# A helical minibinder against an NYN domain-containing protein

An aspartate at the start of a short helix, with other acidic residues close by, marks one edge of the site on this NYN domain-containing protein. Beside it lies a largely nonpolar surface, which a 63-residue minibinder covers with two helices and their adjoining loops. All structures and binding changes described here come from computational prediction, and none has been observed experimentally.

Target sequence: MFYRDERLALFIDGSNLYAAAKSLGFDIDYKLLRQEFMRRGKLLRAFYYTALLENDDYSPIRPLVDWLHYNGFTMVTKPAKEFTDSQGRRKVKGNMDIELTVDAMEIASHVDHIVLFSGDGDFRPLVEALQRKGVRVSVCSTIRSQPPMIADELRRQADNFIELDELREVVGRPPREDRPSRATSEEELADEG

Starting binder: MSDDERRDRALRRAFIERYRAYLARLFDPDNLSPESRVIYDVALEVAQRKLDSGSFREYARRR

Predicted complex (target, then binder):
């Protein structure tokens, strides 16, 4: 439940939310996402957390990061590390959960409600700590993917659970059944609004 | 111990050292206000859960 006059902040775990939307078969229009939460309360800040490859000018996430930076999001980034697994596949290693945790705890006295866009159960201690400071915490993820993206302990801890699939009609880009999801960041930036 | 186990232990140490270094830039752990102590402890608890669950490697796996 949202109150129109509450001070609201969004904390977006970028890779987790991306994976949740992809598991549901849609891409998020972040302009619409920001607009929807501006409608629900006094949106003070929208933070987006992601790791970036330092020397990859062709990274599909970089155009999205640039767009978000100019369109009302506070971008929090750090260099990602790339490694090759035992099967020769390129993997990216980066984790922003501690940075998100510190930022959320520091803003807690300035907001009434935090929406955490992540299903990662490792955030349960953060949610509990915010609640102890008198902040309402909603968690946005999905139980409708296979397997579910939302950790049971996180959902039980939160004051509200927001099913991402139910936001599709409000914040989703139109579905493109003839368009594979191989270039999601490029598609999102091409719809710069 | 196997090479995989040795590599995993090295990754765990690197993860913890990185986040201790990050926290040390923001907080003096020997001189924390009560408010900063709560933040510091919560951040370390989140980091410890990521080590225990193995989710610090999560970006290398797809669901």

The aspartate is the target's D122. In the starting complex it accepts hydrogen bonds from binder S53 and S55 and forms a salt bridge with K50. The nonpolar surface includes target I98, V102 and M105. Each round mutates the parent sequence, meaning the best design so far.

## Round 1: S to D at position 53

Predicted binding after S to D at position 53 is about the same. This serine, on the binder's second helix, gives up its hydrogen bond to target D122, and the aspartate sets one negative charge beside another. The contacts do not explain why this costs so little. The parent sequence keeps S53.

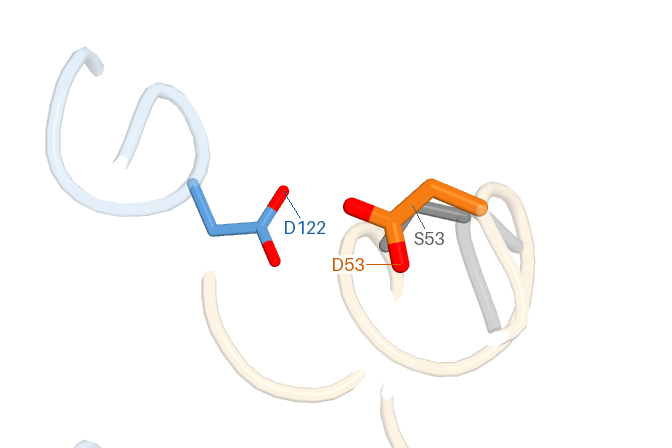
S to D at position 53 beside target D122, with the old side chain gray, the new one orange and target residues blue. Only one of the repeated predictions is pictured each time, with dashes for its possible hydrogen bonds; the discussion ignores those that don't recur across predictions.

## Round 2: F to W at position 15, L to F at position 26

Computed for F to W at position 15 with L to F at position 26: much weaker binding. Both lie in the first helix, where F15 has no steady target contact and L26 only grazes target V102. The variant cannot be placed reliably. Larger rings may disturb the binder's packing, but either mutation could be responsible, and both are dropped.

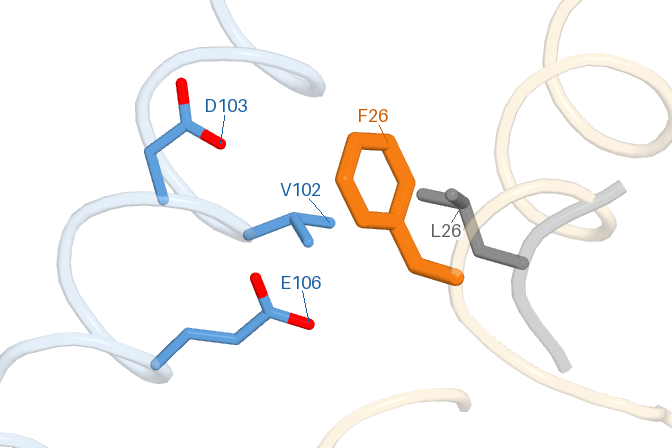
L to F at position 26, overlaid on the parent pose near target V102, D103 and E106.

## Round 3: S to L at position 55

For binding to the target, S to L at position 55 is predicted to be detrimental. The loop serine donates a hydrogen bond to target D122, which leucine cannot do, and the variant's pose is uncertain. A nonpolar group probably suits this acidic edge poorly. S55 stays.

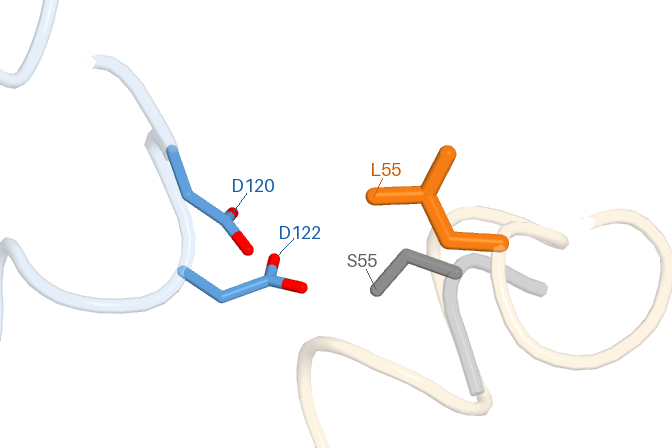
S to L at position 55, with target D120 and D122.

## Round 4: I to Y at position 39

Next to the parent sequence, the variant with I to Y at position 39 is expected to bind far worse. From the second helix, I39 rests against target V102, M105 and E106. Tyrosine yields no dependable pose, perhaps because its long ring does not fit where a compact, branched chain does. It is rejected.

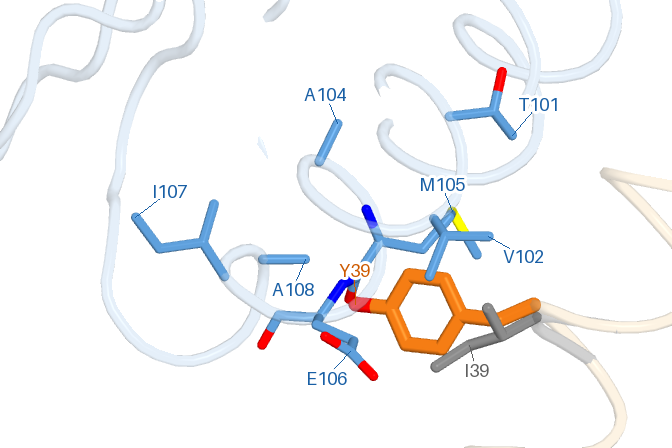
I to Y at position 39, overlaid on the parent pose against the target stretch that includes V102, M105 and E106.

## Round 5: A to Y at position 43

Modelled binding after A to Y at position 43 is far weaker. One helical turn from I39, the alanine lightly brushes target I98, T101 and V102, and its replacement leaves the complex poorly defined. Light contact need not mean spare room: a methyl group may be all that fits. A43 remains.

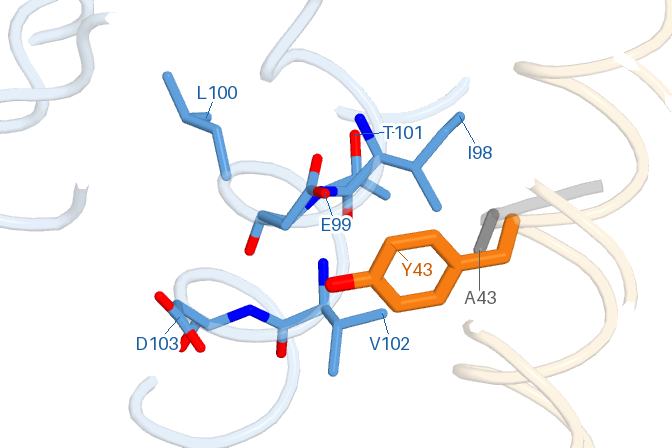
A to Y at position 43, overlaid on the parent pose beside target I98 through D103.

## Round 6: R to E at position 62

Computed for R to E at position 62: tighter binding. Neither residue makes a steady target contact from this spot in the binder's tail, so direct contacts do not explain the gain. The charge reversal might act on the arginine-rich tail itself or at longer range. This variant becomes the parent sequence.

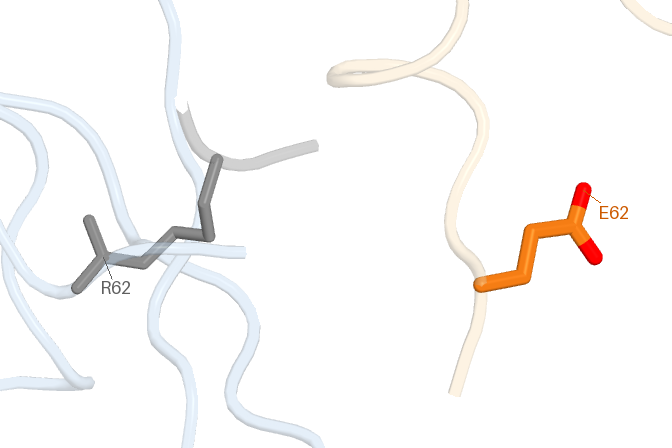
R to E at position 62, with the old binder overlaid on the new pose and no target residue near enough to draw.

## Round 7: A to Q at position 43, A to M at position 47

For predicted binding, A to Q at position 43 with A to M at position 47 is strongly detrimental. Both second-helix alanines skim target I98, and A43 also skims T101 and V102. No trustworthy pose emerges. Crowding would fit the tyrosine result at position 43, although the mutations cannot be judged separately here. Both alanines stay.

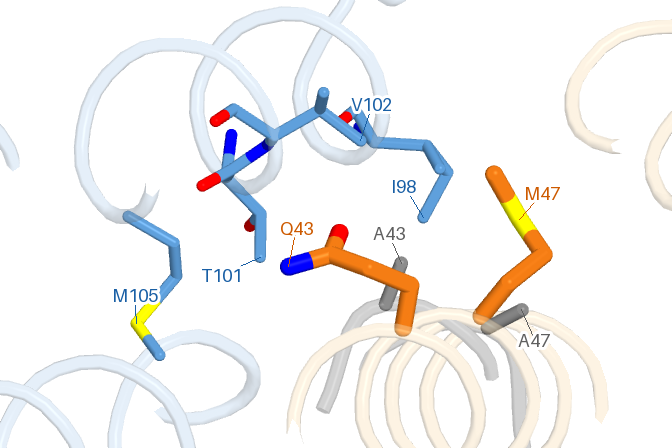
A to Q at position 43 and A to M at position 47, overlaid on the parent pose near target I98, T101, V102 and M105.

## Round 8: L to A at position 26, E to N at position 45

Against the parent sequence, the variant with L to A at position 26 and E to N at position 45 is predicted to bind worse. Alanine loses the leucine's slight contact with target V102, while asparagine, in the second helix, lies against target P125 as glutamate does. Lost packing, lost charge or a less stable helix could each contribute. Neither mutation is kept.

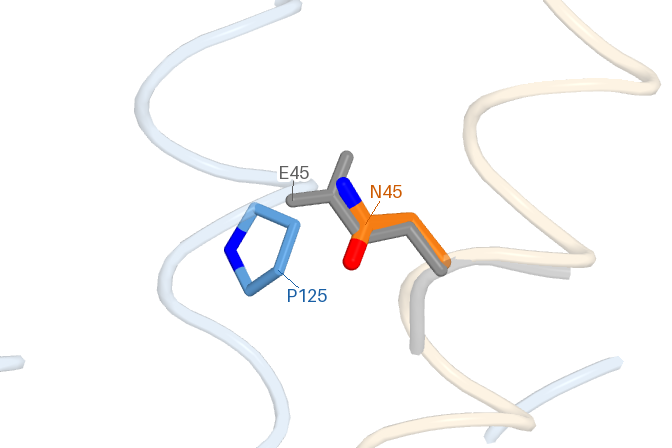
E to N at position 45 beside target P125.

## Round 9: L to S at position 23, F to V at position 27

Expected binding after L to S at position 23 and F to V at position 27 is much weaker. In the parent, first-helix L23 just reaches target V102 and loop residue F27 leans on it. The variant has no well-defined placement. Together the mutations remove considerable nonpolar bulk, which probably supports both fold and interface. They are discarded.

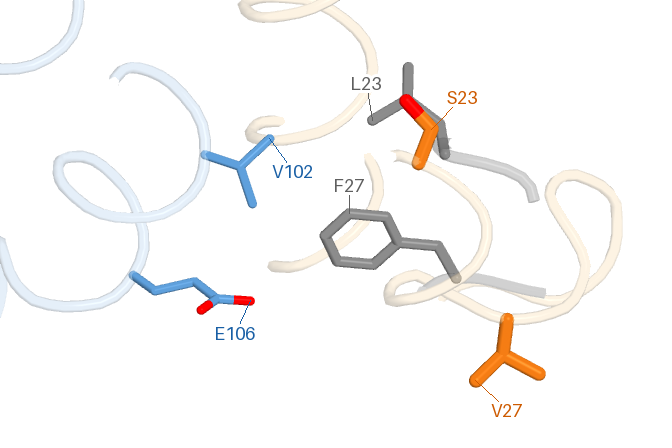
L to S at position 23 and F to V at position 27, with target V102 and E106.

## Round 10: R to A at position 61

Computed for R to A at position 61: essentially unaltered binding. Neither side chain engages the target steadily from this tail position, consistent with the small effect. Elsewhere, binder R49 gains a salt bridge to target D122 without any evident overall benefit. The parent sequence is unchanged.

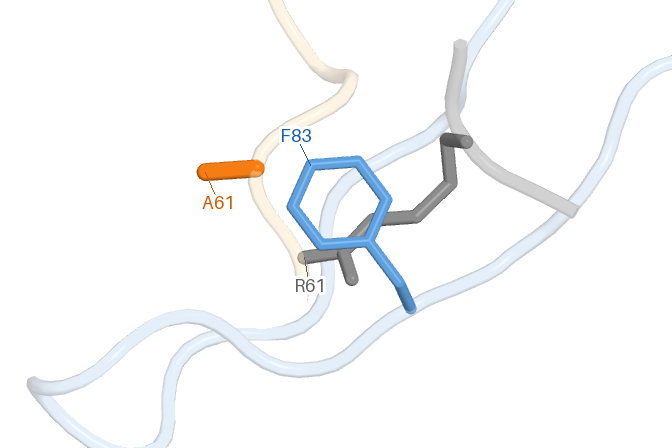
R to A at position 61 near target F83, with the old binder overlaid on the new pose.

## Round 11: V to A at position 42

For binding, V to A at position 42 is modelled as detrimental. The valine, on the second helix, lies against target M105, L126 and A129, whereas alanine reaches only M105. The missing methyl groups probably leave a nonpolar hollow underfilled. V42 is retained.

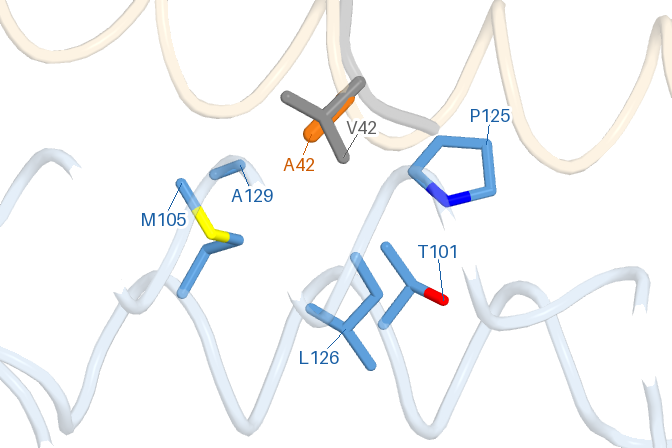
V to A at position 42 among target T101, M105, P125, L126 and A129.

## Round 12: E to Q at position 58

Compared with the parent sequence, the variant with E to Q at position 58 is predicted to bind about equally well. The tail glutamate hardly meets target K93; glutamine settles against it, and binder Y59 gains contact with target G94. The added packing may offset a lost charge attraction, or both may matter little. E58 stays.

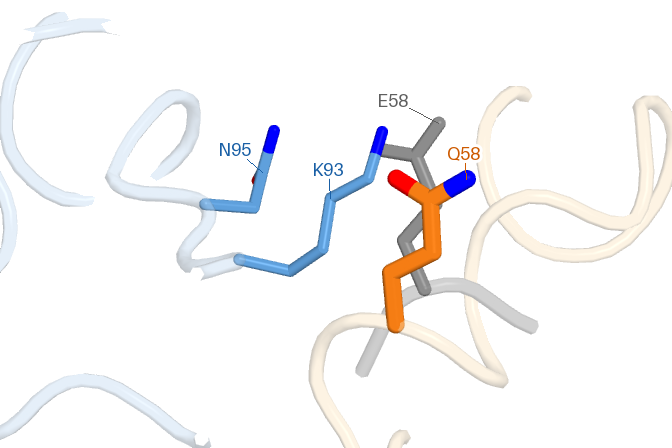
E to Q at position 58, with target K93 and N95.

## Round 13: I to M at position 39

Predicted binding after I to M at position 39 is far weaker. Isoleucine's fit against target V102, M105 and E106 gives way to an uncertain pose, although methionine is nonpolar and similar in volume. Taken with tyrosine, this suggests that the site needs a compact, branched shape. I39 is kept.

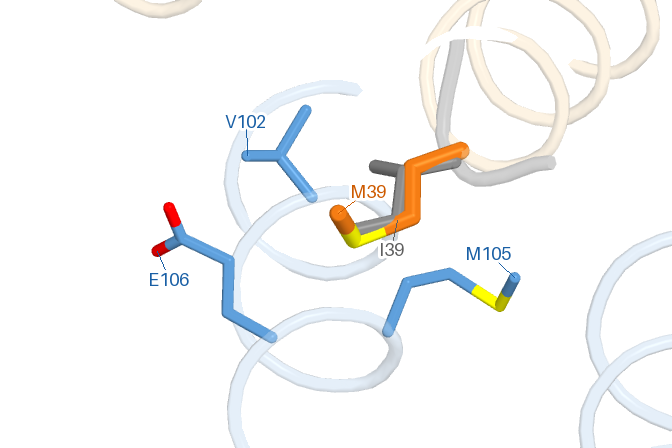
I to M at position 39 facing target V102, M105 and E106.

## Round 14: S to E at position 53

Computed for S to E at position 53: weaker binding. The hydrogen bond to target D122 disappears, and glutamate approaches target D120, D122 and E153, while binder R49 gains a salt bridge to D122. Aspartate loses the same hydrogen bond at little cost, so the likelier problem is glutamate's longer reach into the acidic cluster. The serine remains.

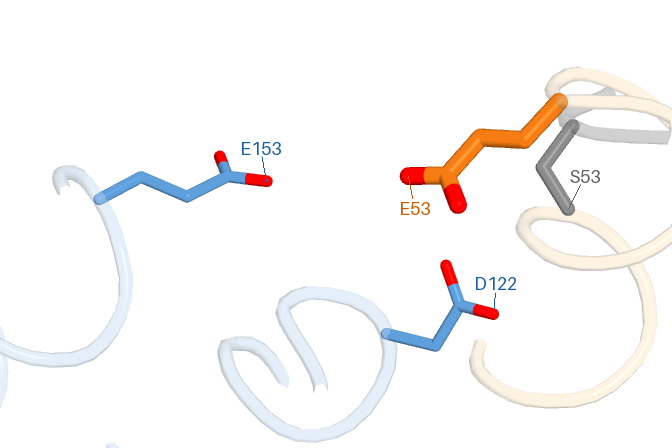
S to E at position 53, with target D122 and E153.

## Round 15: F to Y at position 27

For binding to the target, F to Y at position 27 is predicted to be beneficial. The ring still rests on target V102, and the new hydroxyl forms a hydrogen bond with target E106. The gain plausibly comes from adding a polar partner while preserving the packing. Y27 joins E62 in the parent sequence.

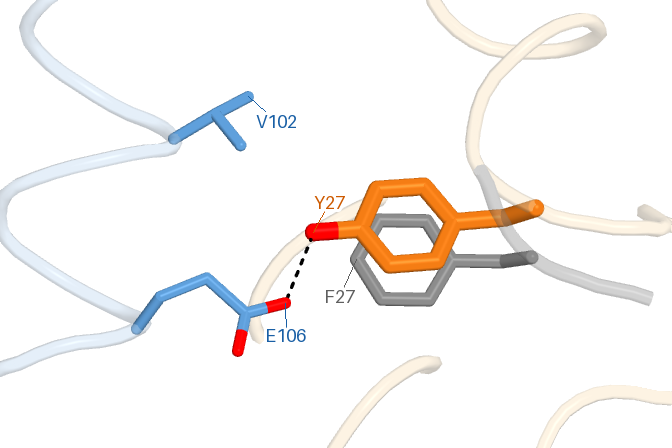
F to Y at position 27, with target V102 and E106.

## Round 16: Y to V at position 19, R to K at position 49

Next to the parent sequence, the variant with Y to V at position 19 and R to K at position 49 is expected to bind far better. In the first helix, valine keeps tyrosine's contact with target I98 but loses its hydrogen bond to the N95 backbone. In the second, lysine keeps arginine's packing on target D122 and P125 and its salt bridge to E153. It gives up a hydrogen bond to the G121 backbone and no longer lies near the like-charged R124.

The pose also shifts: binder R18 is no longer close to target K78, and binder K50 loses contact with target N95. Reduced repulsion and better seating may outweigh the lost hydrogen bonds, but neither mutation can be credited alone. Both are carried forward.

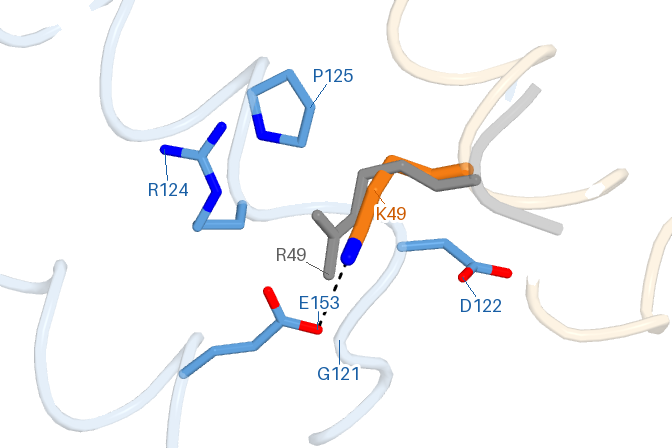
R to K at position 49 among target G121, D122, R124, P125 and E153.

## The resulting design

The best design combines V19, Y27, K49 and E62 and is predicted to bind far better than the starting binder.

Final binder: MSDDERRDRALRRAFIERVRAYLARLYDPDNLSPESRVIYDVALEVAQKKLDSGSFREYARER

Its interface is modelled with confidence and includes the tail. Binder E58 makes backbone hydrogen bonds with target G94 and N95, as A60 does with N95. Y59 packs against target I98 and E99 and hydrogen-bonds to E99, while R61 and E62 lie against target K81 and K78, respectively.

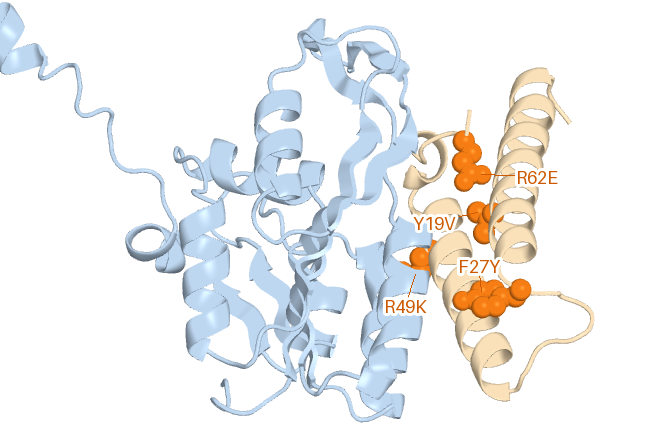
The final complex, with the target pale blue, the binder pale orange and the side chains that differ from the start as orange spheres.

## What the target asks of a binder

The predictions favor closely fitted nonpolar side chains over target I98, V102, M105 and A129: isoleucine at binder position 39, valine at 42 and alanine at 43, with V19, Y22 and V46 covering I98. At position 27 they favor tyrosine, whose ring meets V102 while its hydroxyl reaches E106.

At the acidic edge, the favored design offers lysines at 49 and 50, pairing with target E153 and with D97 and D122, and serines at 53 and 55 for D122. The support for V19 and K49 applies to the pair. In the tail, glutamate is preferred to arginine at 62, while the mutations tried at 58 and 61 matter little.

The predictions argue against longer side chains at 39, bulk at 43, trimming 42 and shrinking 23 and 27 together. Near the acidic cluster, they disfavor leucine at 55 and glutamate at 53.